# Substitutions in a minibinder against an odorant binding protein

The target is putative odorant binding protein 12 from Conopomorpha sinensis.

Target sequence: MSFTDEVGRIEQGKFIEDHRVMCYIACVYRTVLVVRDGRLDRRMINSEVDLLFPRNMRTAVKNAVADCAYLQDEYDDFCEAMFYVTKCIYETDPDNFVFP

Starting binder sequence: MSLKELLEELDFLERLLEKLLRLAKKKKESDDDEFRKAFIIVIVEFLKRLIKWIREEIAEDDDDDDDKEFIEYIERFADRIKRFVRVLIIILKA

Co-folded model of the target and the binder:
């Protein structure tokens, strides 16, 4: 399975514990401008959700992030932090989970 | 901008995203390019889905011709998609 296929399956809840996959997730968050001072910034996330997501999805996405953001403090490695935060978000609401 | 002009801009962005997808899929895989190729392909598919969802939201609006707040929202959406597209083009060419 190619790396493209592996990261493309994240949205389906397939979180492969591979550091390249973890850093891919971190790169996505940096690219969509929700990272500040080496951390996921909840205010930046809420702003992007309000702009990019349809109205009916916004509350669920924000709540899942709010429930899971604490996990970034459990890992020294930023790539691992982003991976497990994202996995938590998926597990909170798998039917509404959206990730590139 | 008018809603009609914004819908035309969204059409243009979708076509540009399709072109980026085709170009990314043509790239020969190497260790250095595999991450970049995957990133472009997956982000393009995500952006296409965002555009699809906002079109559905536009279609559900009862009165979108004169709703200034809604039009300004769509303008900001389109501007952000354009910014992501510019980033993807830079990454593709690097």
């Amino acid at each position: 399975m190619s790396f493209t296929d592996e990261v493309g399956r994240i949205e389906q809840g397939k979180f492969i514990e591979d550091h390249r996959v973890m850093c891919y997730i971190a790169c996505v968050y940096r690219t969509v401008l929700v990272v500040r001072d080496g951390r996921l910034d909840r205010r930046m996330i809420n702003s992007e959700v309000d702009l990019l997501f349809p109205r009916n999805m916004r509350t669920a996405v924000k709540n899942a992030v709010a429930d899971c953001a604490y996990l970034q403090d459990e890992y020294d490695d930023f790539c691992e932090a982003m991976f497990y935060v994202t996995k938590c978000i998926y597990e909170t609401d798998p039917d509404n989970f959206v990730f590139p | 901008m008018s809603l009609k002009e914004l819908l035309e801009e969204l059409d243009f962005l979708e076509r540009l995203l399709e072109k980026l997808l085709r170009l990314a899929k043509k790239k020969k895989e190497s260790d250095d390019d595999e991450f970049r190729k995957a990133f472009i392909i997956v982000i393009v598919e995500f952006l296409k889905r965002l555009i699809k969802w906002i079109r559905e939201e536009i279609a559900e609006d009862d009165d979108d011709d004169d709703d200034k707040e809604f039009i300004e929202y769509i303008e900001r959406f389109a501007d952000r998609i354009k910014r992501f597209v510019r980033v993807l083009i830079i990454i593709l060419k690097a």

All structures and effects on binding here come from a model's assessment of the interface, not from measurement.

## E34K, E57Q and R80H

This variant is predicted to bind far worse than the starting design, our first template. Binder Glu34 hydrogen-bonds to the backbone of target Phe3, whereas Lys34 brings a positive charge near target Arg20. Gln57 loses the salt bridge to target Arg55, and His80 trades the one to target Glu48 for a hydrogen bond. Poorer charge matching is a plausible cause.

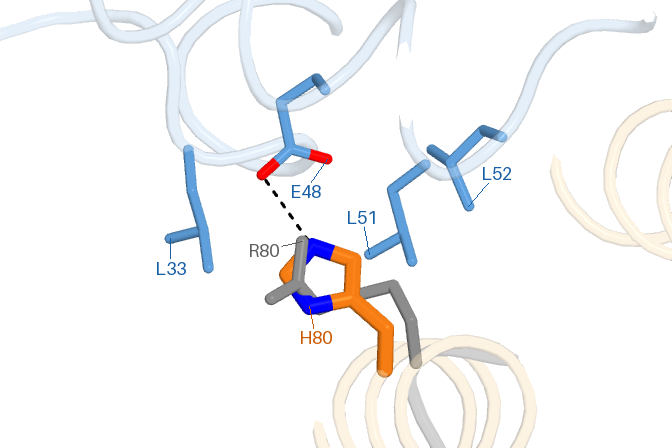
R80H near target Glu48, Leu51 and Leu52, with the old side chain gray, the new one orange and target residues blue. In every panel, a dashed line is a polar contact in that particular model; the text counts only contacts that most of the models share.

## F12L, L16I and V42Y

The variant ranks better and becomes the template. On binder helix 2, Val42 rests against target Tyr24 and Pro100. The longer Tyr42 keeps Pro100, reaches target Thr4, Val7 and Gly8, and hydrogen-bonds to the Thr4 backbone. That probably explains the gain, though the helix 1 substitutions, which lack steady target contacts, could act indirectly.

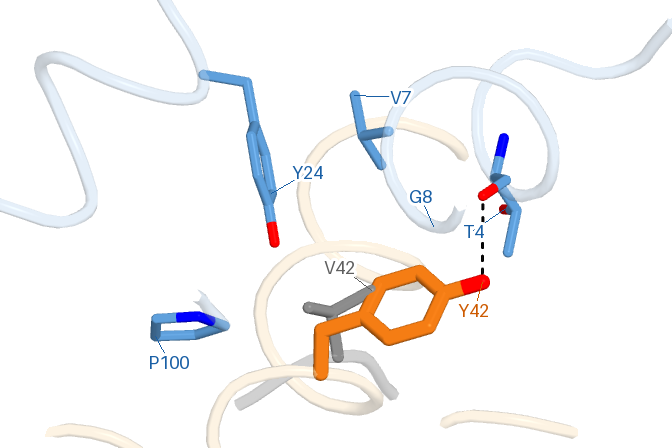
V42Y among target Thr4, Val7, Gly8, Tyr24 and Pro100.

## F39L, Y73L and F84L

Together these are predicted to be very damaging. In the template, binder Phe39 meets target Tyr24, Cys27, Val28 and Thr31, while Phe84 covers target Val32, Leu33 and Leu52. Binder Tyr73 hydrogen-bonds to target Arg58 and the Leu51 backbone, which a leucine side chain cannot do. The variant cannot be placed reliably, so its contacts are unknown.

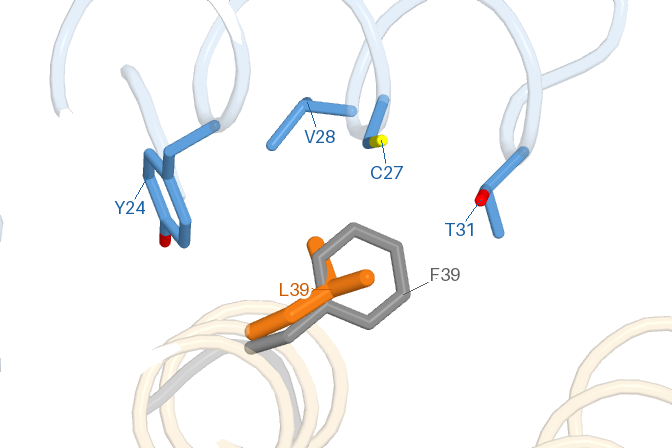
F39L overlaid on the template's pose, beside target Tyr24, Cys27, Val28 and Thr31.

## E57D, F77I and R83V

This set is far inferior by the score. The shorter Asp57 loses the hydrogen bond to the target's Arg55 backbone. On binder helix 3, Ile77 keeps target Leu51 but not Leu52, and Val83 gives up target Leu33. All three side chains seem to lack the reach of their predecessors.

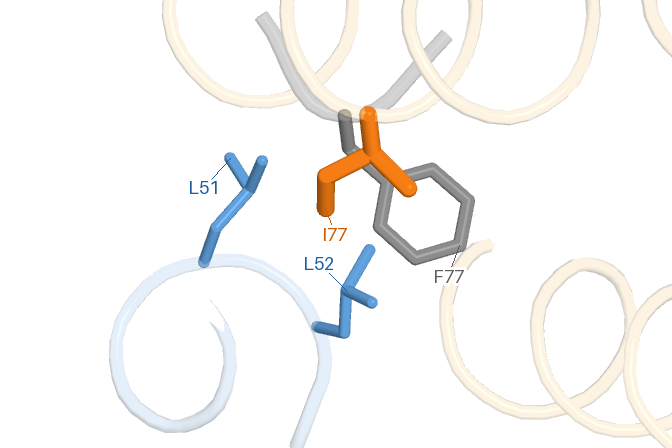
F77I beside target Leu51 and Leu52.

## A38V, F39L and Y42A

These helix 2 substitutions are predicted to strengthen binding and give the new template. Val38 offers more hydrophobic surface than alanine to the same target residues, Phe3 and Thr4. Leu39 retains target Tyr24, Cys27 and Val28 but loses Thr31. Ala42 surrenders tyrosine's hydrogen bond and sits against target Tyr24 and Pro100.

Redistributing bulk may seat the helix better. Notice that F39L also belongs to an earlier losing variant: a group's outcome is no verdict on each member.

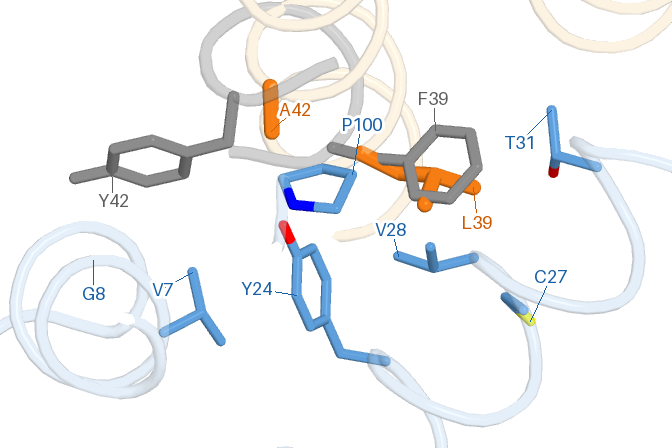
F39L and Y42A near target Tyr24, Cys27, Val28 and Pro100.

## F35Y, V38R and R83P

The variant ranks far worse. It has no dependable pose, so we reason from the template, where binder Phe35 nestles among target Phe3, Arg20, Cys23, Tyr24 and Cys27. A hydroxyl there, or a long charged side chain replacing Val38, may fit poorly. Proline could also distort helix 3 where it meets target Leu33.

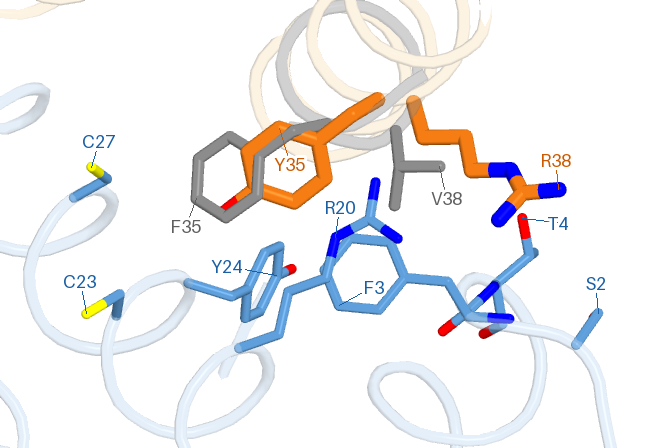
F35Y and V38R overlaid on the template's pose, near target Phe3, Thr4, Arg20 and Tyr24.

## L39W, W53I and F77I

Predicted binding weakens greatly, and no trustworthy pose emerges. Trp39 may crowd target Tyr24, Cys27 and Val28, which accommodate leucine or phenylalanine. The isoleucines remove broad rings that lie against target Pro54 and Val98 (binder Trp53) and Leu51 and Leu52 (binder Phe77).

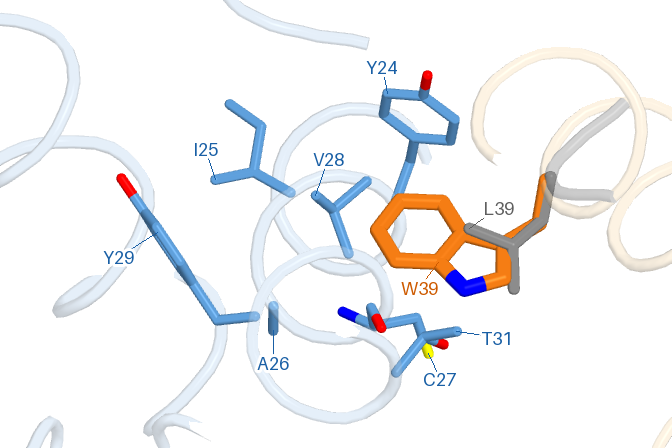
L39W overlaid on the template's pose, beside target Tyr24, Cys27 and Val28.

## S2A, E5T and A78K

These are predicted to be tolerated, without a gain, so the template stays. None of these binder positions steadily touches the target before or after, which fits the neutral result.

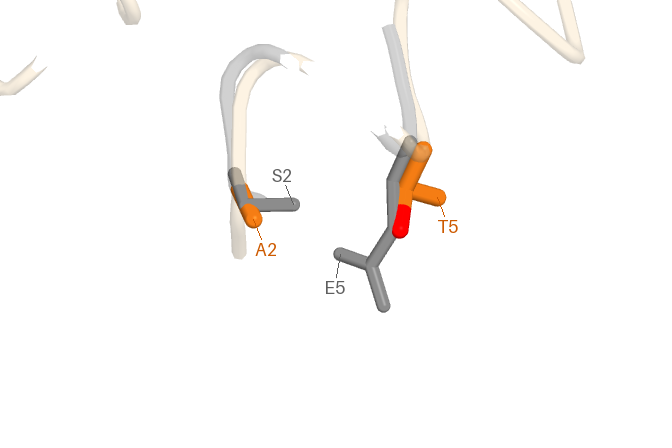
S2A and E5T, with no target residue close enough to draw.

## W53S, D61N and D64E

The variant ranks about level and is not adopted. Ser53 only grazes target Pro54 and loses Val98, while both loop substitutions remain without steady contacts. Binder Glu57 exchanges its backbone hydrogen bond to target Arg55 for a salt bridge. The tryptophan ring appears dispensable here.

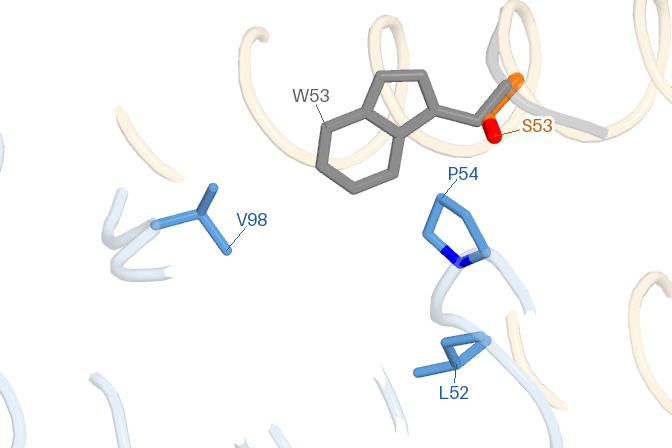
W53S near target Leu52, Pro54 and Val98.

## V38A, R49K and R76K

This variant is predicted to bind worse. Lys49 preserves the salt bridge to target Glu11, and position 76 still only brushes target Leu51. Ala38 keeps target Phe3 but leaves Thr4 for Tyr24, while binder Glu34 and Phe35 lose target Arg20. Lost bulk at position 38 is the likeliest cause, though it is not isolated.

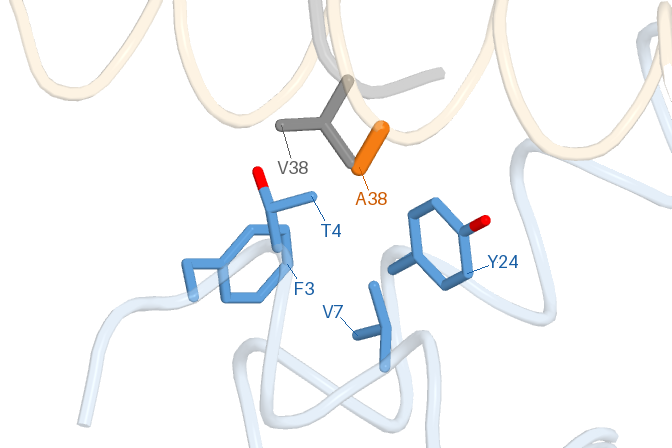
V38A beside target Phe3, Thr4, Val7 and Tyr24.

## E34Y, E57K and Y73K

The combination is predicted to be severely damaging, and its placement is uncertain. Tyr34 cannot keep glutamate's salt bridge to target Arg20. The lysines replace binder residues that hydrogen-bond to the target's Arg55 backbone and Arg58, so repulsion from these arginines is plausible.

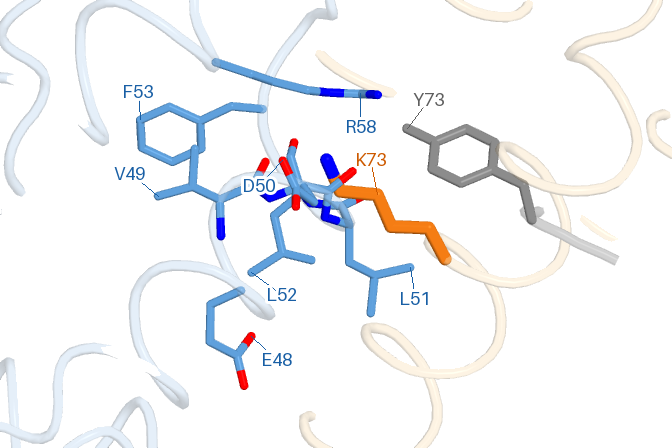
Y73K overlaid on the template's pose, near target Asp50, Leu51 and Arg58.

## F84L, V87N and L88A

Predicted binding is essentially unchanged, and the template stands. On helix 3, Leu84 keeps target Val32 and Leu33 but loses Leu52, which binder Arg80 picks up. Asn87 swaps packing against target Thr31 and Leu33 for a hydrogen bond to the Thr31 backbone, and Ala88 loses only a marginal contact. These exchanges may balance out.

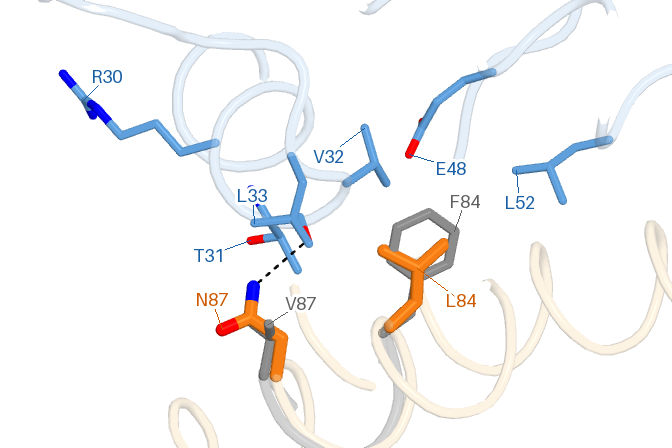
F84L and V87N beside target Thr31, Val32, Leu33 and Leu52.

## A42G, R83Q and V87I

By the score this is a tie, so the template remains. Gln83 and Ile87 both retain target Leu33, although Ile87 loses Thr31. Gly42 scarcely reaches target Tyr24 and Pro100, but binder Val38 and Ile43 respectively take up those contacts, perhaps compensating.

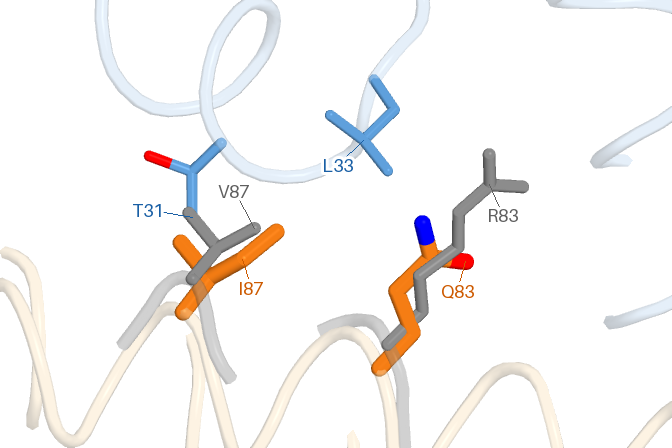
V87I and R83Q beside target Thr31 and Leu33.

## L50I, F77Y and I91V

These substitutions are predicted to be tolerated but are not carried forward. Tyr77 keeps a ring against target Leu51 and Leu52 and adds a hydrogen bond to the Leu52 backbone. Any benefit may be offset as Ile50 loses target Phe53 and Val91 loses target Thr31.

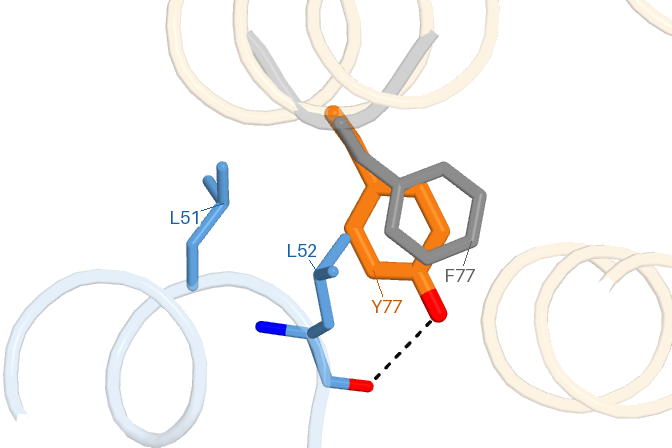
F77Y beside target Leu51 and Leu52.

## I43V, F84L and I91V

The variant ranks alongside the template, which is kept. Val43 still meets target Thr31, Val91 no longer does, and Leu84 again holds target Val32 and Leu33. This region seems to accept smaller hydrophobic side chains. With F39L and F84L each accommodated elsewhere, suspicion for their earlier joint loss falls on Y73L, although context could matter.

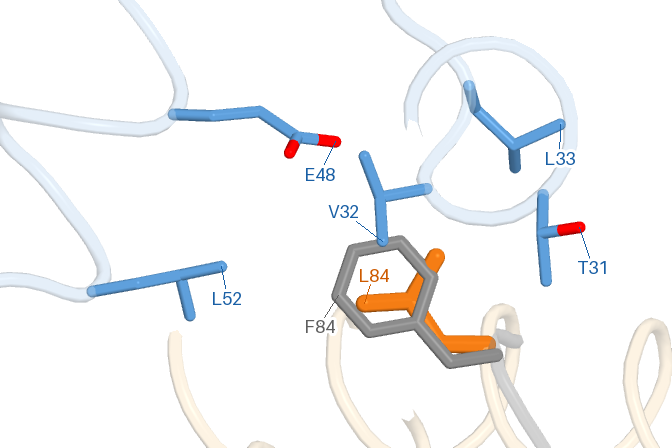
F84L near target Val32, Leu33 and Leu52.

## V38H, E57V and I81T

This set is predicted to weaken binding greatly. His38 still touches target Phe3 and Thr4, but binder Glu34 and Phe35 lose target Arg20, suggesting that the larger ring shifts its neighbours. Val57 loses the hydrogen bond to the target's Arg55 backbone, and Thr81 loses a faint contact with target Leu52.

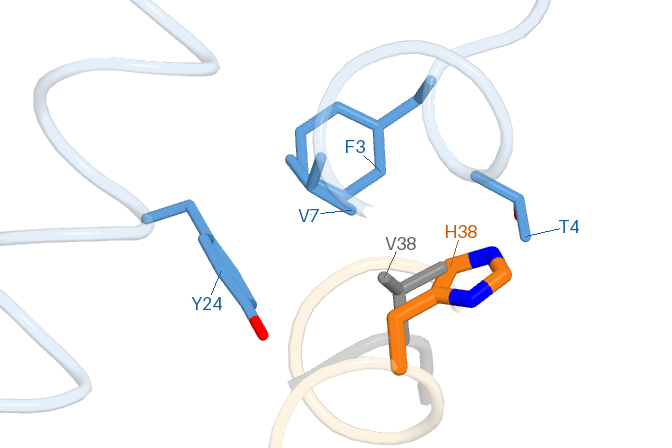
V38H beside target Phe3, Thr4, Val7 and Tyr24.

## What this target wants from a binder

The best design carries F12L, L16I, A38V, F39L and V42A relative to the start. It ranks far better than the start, with a confidently predicted interface.

Final sequence: MSLKELLEELDLLERILEKLLRLAKKKKESDDDEFRKVLIIAIVEFLKRLIKWIREEIAEDDDDDDDKEFIEYIERFADRIKRFVRVLIIILKA

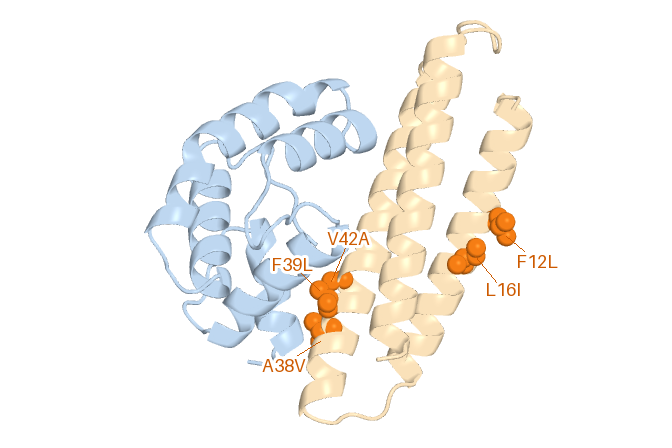
The final complex, with the target pale blue, the binder pale orange and side chains that differ from the start as orange spheres.

The predictions favor a hydrophobic helix 2 with carefully distributed bulk. Binder Phe35, Val38, Leu39 and a small residue at 42 fit the surface around target Phe3 and Tyr24, while Phe46 and Leu50 extend the packing to target Pro100, Phe53 and Leu52. On helix 3, they favor keeping Tyr73 and an aromatic ring at 77 against target Leu51. Binder positions 84, 87 and 91 look more permissive.

Among polar contacts, the predictions favor binder Glu34 and Glu57 near target Arg20 and Arg55, and positive side chains at 49 and 80 opposite target Glu11 and Glu48. Every variant replacing Glu57 ranks far worse, though always with other substitutions present. With the same caution, the predictions argue against positive charges facing the target's arginines, large residues at 38, tryptophan at 39 and proline within helix 3.